This target offers a binder very little grease. The site is mostly threonine and serine on strands, with a few aliphatic side chains, a lysine and a glutamate among them. Small polar side chains give weak footing for packing, and the backbone groups of an exposed strand need hydrogen-bond partners or they pay for losing water. How does a small protein hold on to such a surface?

The target is a tail fiber protein, the kind of protein many phages use to recognize their bacterial hosts. The binder is a minibinder of 80 residues. The structures here are computed, not measured, and so are the outcomes: each one comes from comparing the interface scores that a structure prediction model gives to two designs.

Target sequence: MKDTLKLKGRVNLKLIGPDGAVKDERDVDNLVVTAGLNHIASRIKDATATAMTHYAVGSGSTAAAAGDTDLGSILGSRVSLTSTTVTNNEVAYVADFGAGVSTGAITEAGVFNASTSGTMMARVVFSTINKAAADTLQITHTITISAS

Starting binder: MLFKGKYKGRTVEIPDPKEPNRLIYKVDGKPFVARGVPIPKELTLTDKVYDYEDFYSLEFLGKDKDGKSFILDLSVPKKQ

Modelled complex:
Amino acid sequence: MKDTLKLKGRVNLKLIGPDGAVKDERDVDNLVVTAGLNHIASRIKDATATAMTHYAVGSGSTAAAAGDTDLGSILGSRVSLTSTTVTNNEVAYVADFGAGVSTGAITEAGVFNASTSGTMMARVVFSTINKAAADTLQITHTITISAS
Amino acid sequence: MLFKGKYKGRTVEIPDPKEPNRLIYKVDGKPFVARGVPIPKELTLTDKVYDYEDFYSLEFLGKDKDGKSFILDLSVPKKQ
């Protein structure tokens, strides 16, 4: 018998104009980076390492790589997560980037355990989402842990 | 109303949900939206509260219409 644990990440990104219309929506796969795997192992040991608390978007163009420790080029600052939900073997991290927040040509996103420094657990890279100042970007980042 | 209470001088309200996968909550009247949440039939505030850099995280035990449990953490921004 062989057991393999797998972490699968999926990110839903929804760009909403000031009139409430959905201007763009994406579903993309993430990469859980090496530092993220190490963080998970630490949390299996105990709760000393801080859980994920913040989310950020950026304009970095490099492909996601296991050795990544941060976004390529952050837009604005990391924002606090709005909510985190655990349902069965799945955690959903929710972040909102309102009007005037992280405006620009967004190509990447990441989830972090601090407002600065700390650990990035996962990074996702995608084709450009152009957030205008009046737009809101809604992100739901889901990690599923399964044995396959 | 699934929940109404106070924490650290902030009034926290969670109205009954009107849409699937979307749960509105309010902190001193300011709305926030939790997503990716099973439609809760009930929410019970647990005794776990996390004190992070710029927000408190209130932890709820939720039950959906089928009685299945889930854990929901909602961010309450700290007063500036």
């Amino acid at each position: 018998m062989k057991d393999t644990l797998k972490l699968k990440g999926r990110v839903n990104l929804k760009l909403i104009g000031p009139d409430g219309a959905v201007k763009d929506e994406r579903d993309v796969d993430n990469l859980v980076v090496t530092a993220g795997l190490n963080h998970i192992a630490s949390r299996i040991k105990d709760a000393t390492a801080t859980a994920m608390t913040h989310y950020a978007v950026g304009s970095g163009s490099t492909a996601a790589a296991a050795g990544d420790t941060d976004l390529g080029s952050i837009l604005g600052s990391r924002v606090s997560l709005t909510s985190t939900t655990v349902t069965n073997n799945e955690v959903a991290y929710v972040a909102d980037f309102g009007a005037g927040v992280s405006t620009g040509a967004i190509t990447e996103a990441g989830v972090f355990n601090a407002s600065t420094s700390g650990t990035m657990m996962a990074r996702v890279v995608f084709s450009t989402i152009n957030k205008a100042a009046a737009d809101t970007l809604q992100i739901t980042h889901t990690i599923t842990i399964s044995a396959s | 109303m699934l929940f109404k209470g106070k924490y650290k001088g902030r009034t926290v309200e969670i109205p009954d949900p009107k849409e699937p996968n979307r749960l509105i909550y309010k902190v001193d009247g300011k709305p926030f939206v939790a997503r990716g949440v099973p439609i809760p039939k009930e929410l019970t505030l647990t005794d776990k509260v996390y004190d992070y850099e710029d927000f408190y995280s209130l932890e709820f035990l939720g039950k959906d219409k089928d009685g299945k449990s889930f854990i929901l953490d909602l961010s309450v921004p700290k007063k500036q």

In the starting model, the binder's strand 8 pairs backbone to backbone with the target, Ile71 with Val86, Asp73 with Thr84 and Ser75 with Thr82. Around that seam sit binder Tyr25, Arg35, Tyr52, Glu53 and Phe55. This is our first current lead.

## Arg35 and three others

The first design has four replacements in the binder: Arg35 to Lys, Phe55 to Tyr, Leu74 to Ile and Ser75 to Gln. It is predicted to bind far worse, so the current lead stays. In the lead, Arg35, on a loop, forms a salt bridge with target Asp96 and hydrogen bonds around Thr140, while Ser75 bonds to the backbone of Leu81 and Thr82. The model gives no reliable interface for the new design, so we can't say which replacement does the harm.

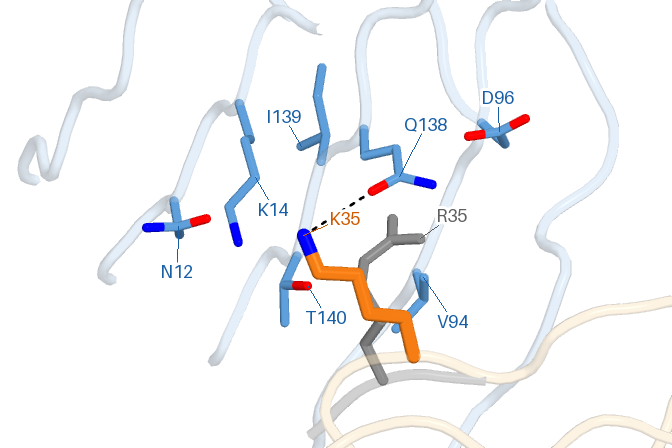
Binder Arg35 to Lys, old side chain gray and new one orange, near target Lys14, Asp96, Gln138 and Thr140 in blue. The close-ups each come from a single predicted structure, whose polar contacts are dashed; the discussion ignores those that don't recur across predictions.

## Tyr25

Here binder Tyr25, on strand 3, changes alone: Tyr25 to Lys. The design is predicted to bind far worse and is set aside. The tyrosine lies against target Thr82 and its side chain hydrogen-bonds to that residue's backbone. The lysine design has no trustworthy modelled interface. A likely reason is that a flexible charged chain cannot replace an aromatic ring that also carries a hydroxyl.

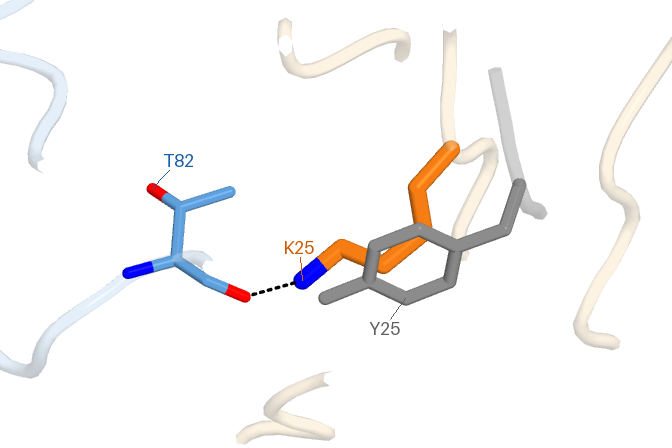
Binder Tyr25 to Lys beside target Thr82.

## Arg35 again, with Val33, Gly36 and Ile71

Four replacements come together: Val33 to Glu, Arg35 to Tyr, Gly36 to Asp and Ile71 to Ser. This design too is predicted to bind far worse. In the current lead, Val33 and Gly36 touch the target only lightly, Arg35 holds its salt bridge and hydrogen bonds, and Ile71 pairs through its backbone with Val86. Again no dependable interface is modelled, and the blame can't be divided.

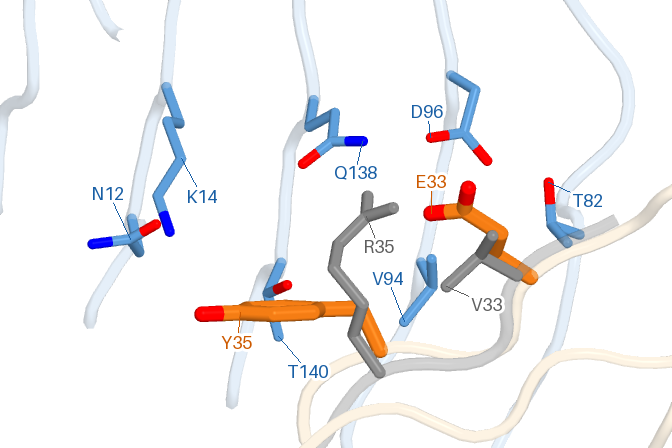
Binder Arg35 to Tyr and Val33 to Glu, laid onto the earlier design's pose, near target Thr82, Val94, Asp96 and Thr140.

## Asp73

The next replacement is Asp73 to Asn, in the middle of strand 8. It is predicted to bind better, and it becomes the current lead. The listed contact is the same before and after: backbone pairing with target Thr84. The contacts therefore don't explain the gain. One inference is that losing a negative charge at nearly constant size suits this spot.

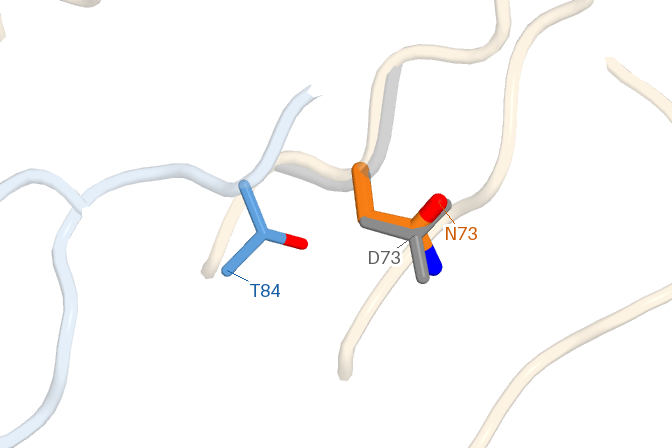
Binder Asp73 to Asn beside target Thr84.

## Arg35 to an aromatic

On the Asn73 lead, Arg35 becomes Phe. The predicted binding is about the same, and the lead stays. The salt bridge with target Asp96 goes, as do the side chain's hydrogen bonds. What remains is packing on Gln138 and a hydrogen bond from the binder's own backbone to Thr140. Neighboring Ala34, Pro38 and Phe70 gain contacts with Val94 and Thr85, which may offset the loss.

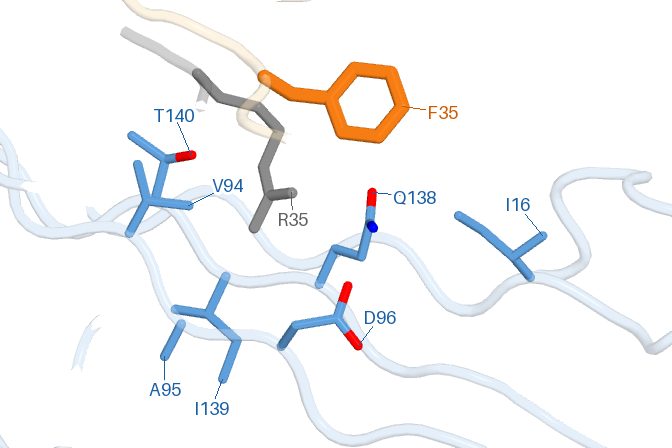
Binder Arg35 to Phe near target Val94, Asp96, Gln138 and Thr140.

## Tyr52

On strand 6, Tyr52 becomes Met. This design is predicted to bind far worse. The tyrosine rests on two target threonines, Thr50 and Thr53; the methionine keeps only Thr53. The likely reason is that a slim, flexible chain covers less of this patch than a broad aromatic ring.

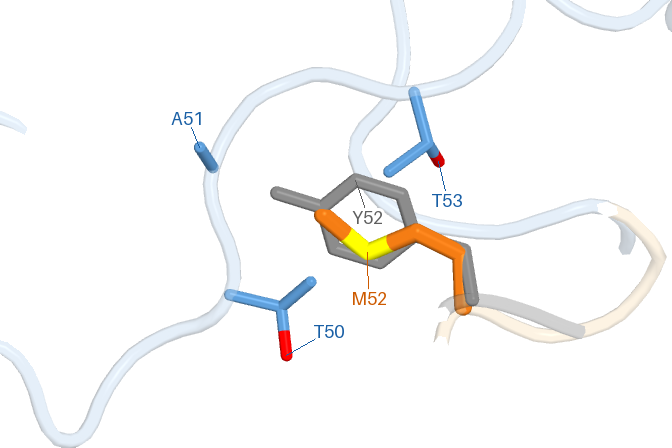
Binder Tyr52 to Met near target Thr50, Ala51 and Thr53.

## Phe55

On strand 7, Phe55 becomes Tyr, this time alone. It is predicted to bind about as well as the current lead, which stays. The ring still lies on target Thr53 and Ser80, and the new side chain adds a hydrogen bond to the backbone of Thr53. That extra bond brings no visible gain, perhaps because the added hydroxyl must also give up water.

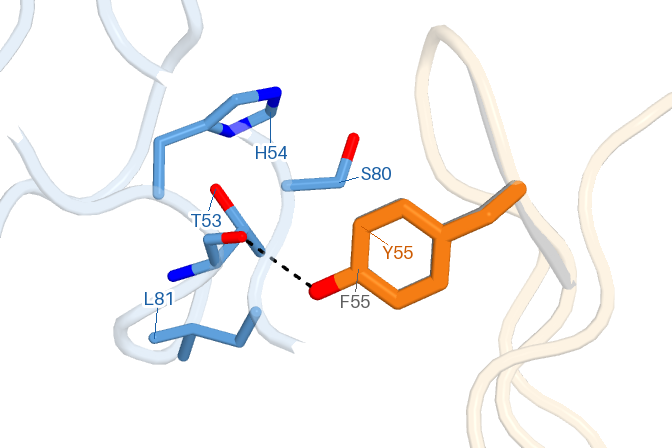
Binder Phe55 to Tyr near target Thr53, His54 and Ser80.

## Tyr25, Val33, Val37 and Glu53

This design combines Tyr25 to Val, Val33 to Ala, Val37 to Ala and Glu53 to Lys. It is predicted to bind worse. Val25 has no steady contact with the target, so the tyrosine's hold on Thr82 is gone. Lys53 loses the glutamate's hydrogen bonds to Ser115. Ala37 swaps its packing on Thr85 for a backbone hydrogen bond to the same residue. Smaller side chains and a reversed charge plausibly cost contact here, but the shares are unknown.

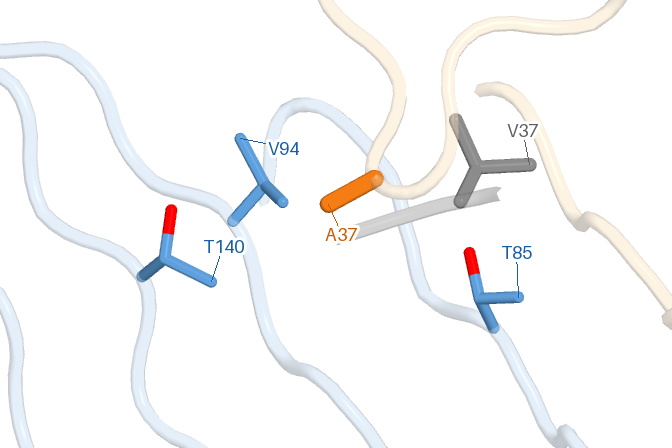
Binder Val37 to Ala near target Thr85, Val94 and Thr140.

## Tyr52 again, with Phe32, Val33 and Leu72

Now Phe32 to Tyr, Val33 to Ile, Tyr52 to Phe and Leu72 to Phe arrive together. The design is predicted to bind far worse. In the lead, Tyr52 covers Thr50 and Thr53, while the other three graze the target between Thr82 and Asp96. No reliable interface is modelled for the new set, so it can't tell us whether Phe52 alone would be tolerated.

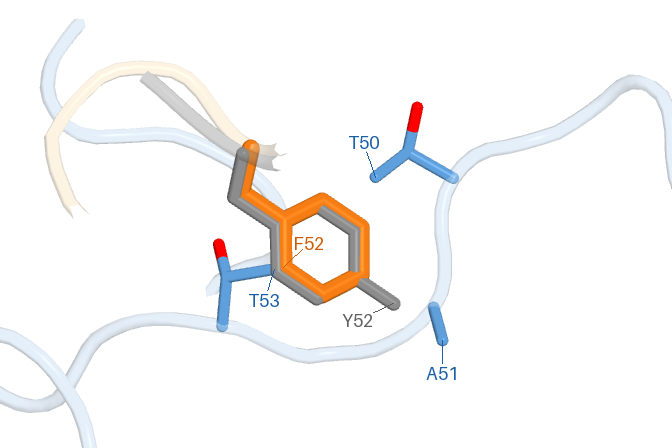
Binder Tyr52 to Phe near target Thr50, Ala51 and Thr53.

## Arg35 to a small polar residue

Arg35 becomes Thr. The predicted binding is about the same, and the lead is unchanged. All the arginine's side-chain contacts vanish, including the salt bridge with Asp96, yet the backbone hydrogen bond to target Thr140 is present, as it was with phenylalanine. Ala34, Pro38 and Lys68 also pick up contacts. It seems this loop can do without the charge.

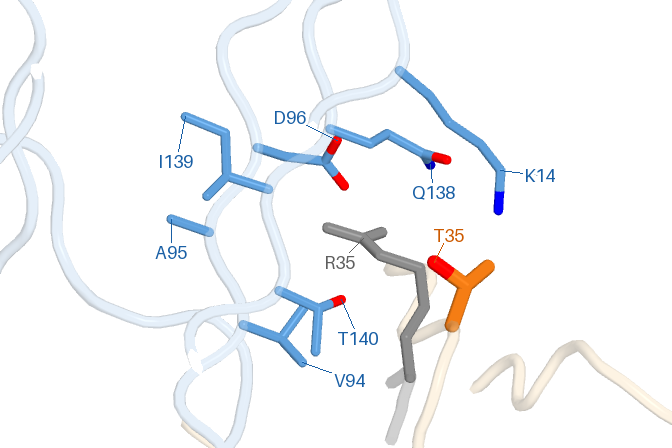
Binder Arg35 to Thr near target Lys14, Asp96, Gln138 and Thr140.

## Arg35 to an aliphatic

Arg35 becomes Leu, and this design is predicted to bind far worse. Leucine still packs on target Gln138, much as phenylalanine does, but here the hydrogen bond to Thr140 is missing. Set beside the Phe and Thr designs, that suggests the bond to Thr140 matters more than the salt bridge.

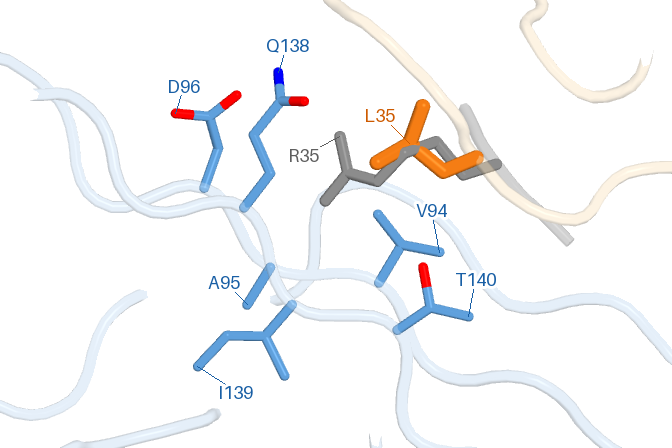
Binder Arg35 to Leu near target Val94, Asp96, Gln138 and Thr140.

## Thr44

On strand 5, Thr44 becomes Lys. It is predicted to bind about the same as the current lead. Neither side chain has a steady contact with the target, so a neutral result is what we would expect.

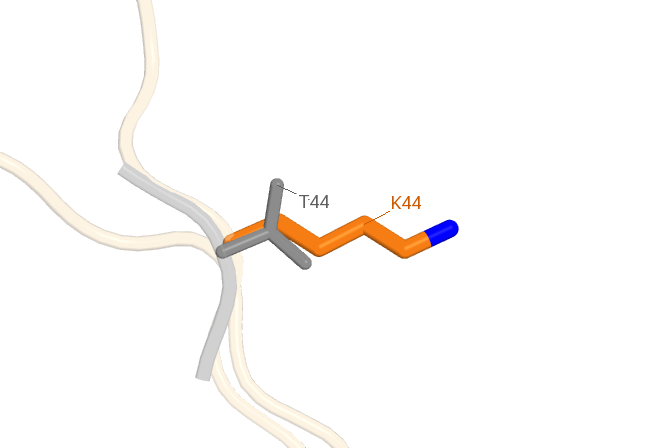
Binder Thr44 to Lys, with no target residue close enough to be drawn.

## Asn73 to a smaller residue

Back on strand 8, the lead's Asn73 becomes Ser. The design is predicted to bind worse. The backbone pairing with target Thr84 persists, so the contacts again leave the change unexplained. Serine is neutral, like asparagine, but shorter, so charge alone can't be the whole story.

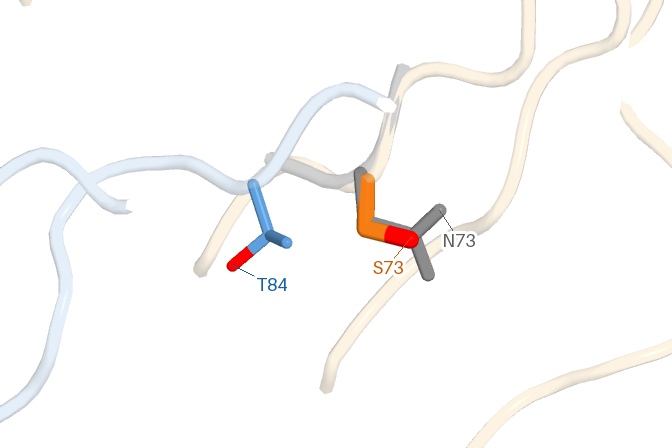
Binder Asn73 to Ser beside target Thr84.

## Pro31, Ala34, Phe55 and Leu72

Four replacements come together: Pro31 to Lys, Ala34 to Ile, Phe55 to Leu and Leu72 to Met. The design is predicted to bind better, and it becomes the current lead. Ile34 now packs on target Thr82 and Ser83, Met72 settles on Thr85, and Phe32 gains Thr82. Leu55 keeps Ser80 but gives up Thr53, and Lys31 has no steady contact. Arg35 trades its salt bridge with Asp96 for a hydrogen bond to Asn12. Added nonpolar contact along the strand is a fair inference for the gain, though no single replacement can claim it.

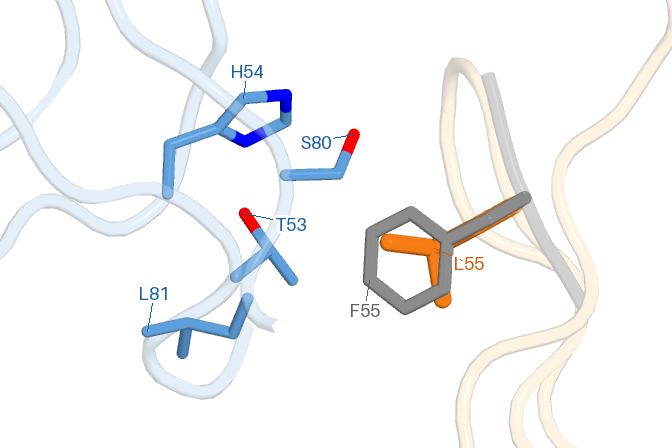
Binder Phe55 to Leu near target Thr53, His54, Ser80 and Leu81.

## Ile71

In the new lead, Ile71 becomes Tyr. This is predicted to bind worse. Its backbone pairing with target Val86 is intact, and no other contact is seen to change. The contacts don't tell us why.

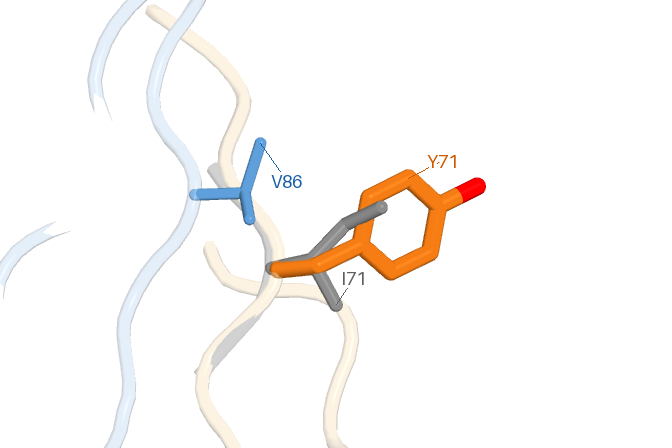
Binder Ile71 to Tyr beside target Val86.

## Asn73 to a charged residue

Asn73 becomes Arg, and the design is predicted to bind worse. The pairing with target Thr84 holds once more. Binder Arg22 even moves out of its unfavorable closeness to target Lys14, so the listed contacts don't account for the loss. A long, positively charged chain may simply suit this position less than a compact neutral one.

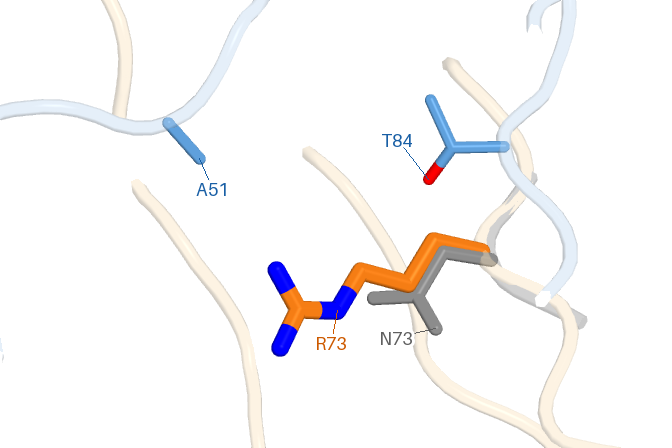
Binder Asn73 to Arg near target Ala51 and Thr84.

## Arg35, Tyr52, Leu55 and Ser69

This design has Arg35 to Gly, Tyr52 to Arg, Leu55 to Arg and Ser69 to Pro. It is predicted to bind far worse. Gly35 keeps the backbone bond to target Thr140 but loses the arginine's reach to Asn12, Lys14 and Gln138. Arg52 and Arg55 only graze surfaces that the tyrosine and leucine covered. Pro38 and Lys68 also let go of Thr87. Lost side-chain packing is the likely theme, with no way to rank the four.

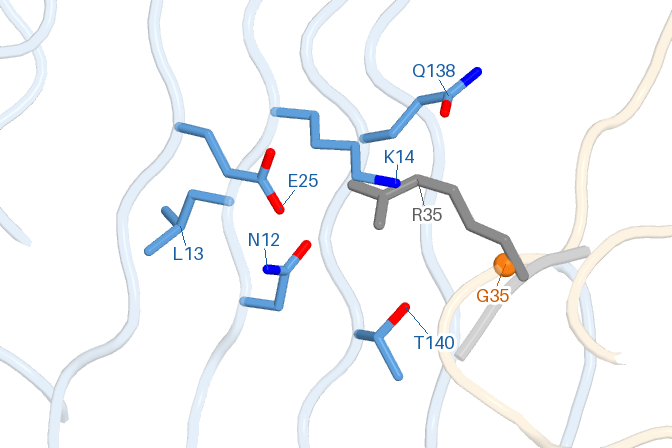
Binder Arg35 to Gly near target Asn12, Lys14, Gln138 and Thr140.

## Leu55

Leu55 becomes Glu, alone. The design is predicted to bind far worse. The glutamate does form a hydrogen bond with target Ser80, in place of leucine's packing there. Meanwhile Arg35 loses its contacts with Asn12 and Lys14. One new polar bond probably doesn't repay the cost of placing a charge where a nonpolar side chain fits.

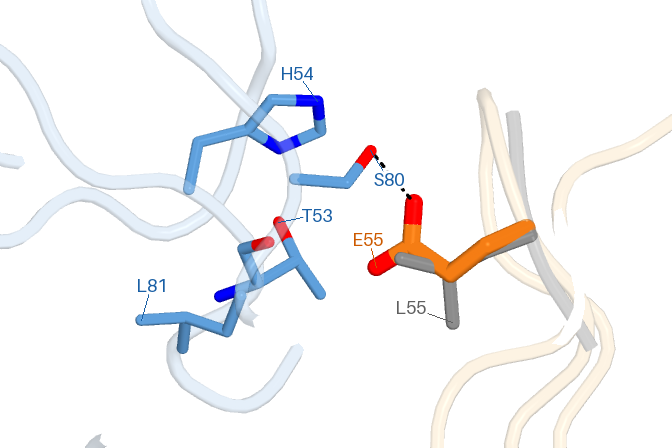
Binder Leu55 to Glu near target Thr53, His54, Ser80 and Leu81.

## Where the lead ends up

The overall best is the design with Lys31, Ile34, Leu55, Met72 and Asn73. It is predicted to bind far better than the starting binder.

Final binder: MLFKGKYKGRTVEIPDPKEPNRLIYKVDGKKFVIRGVPIPKELTLTDKVYDYEDLYSLEFLGKDKDGKSFIMNLSVPKKQ

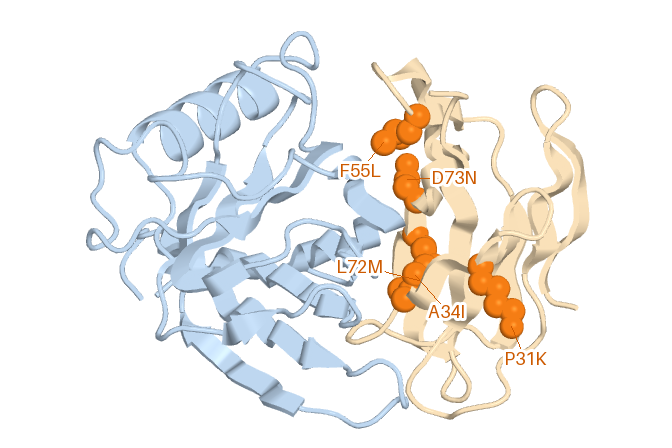
The whole final complex, target pale blue and binder pale orange, with the side chains that differ from the start as orange spheres.

## What this target wants from a binder

The predictions favor a strand laid along target residues 82 to 86, paired through the backbone at binder positions 71, 73 and 75. Pairing alone isn't enough, since designs that keep it still lose. Position 73 favors asparagine over aspartate, serine and arginine, for reasons the contacts don't show. Position 71 favors isoleucine over tyrosine.

Around the strand, the threonines call for broad side chains. Tyrosine is favored at 52, where methionine does badly, and at 25, where lysine does. Position 55 wants a nonpolar or aromatic side chain: phenylalanine and tyrosine score alike, leucine belongs to the best design, and glutamate is costly. Isoleucine at 34 and methionine at 72 look helpful, but they were only tested together with other replacements. The same doubt covers Glu53, whose bonds to Ser115 look worth keeping.

Position 35 is subtler. Before the later changes around it, phenylalanine and threonine matched arginine while leucine did not, which points to the backbone bond with Thr140. In the final design arginine makes more contacts, and its only replacement there came in a group, so keeping it is the cautious choice.

What to avoid is a charge where the binder should cover threonine or serine, and the belief that one added hydrogen bond makes up for lost packing.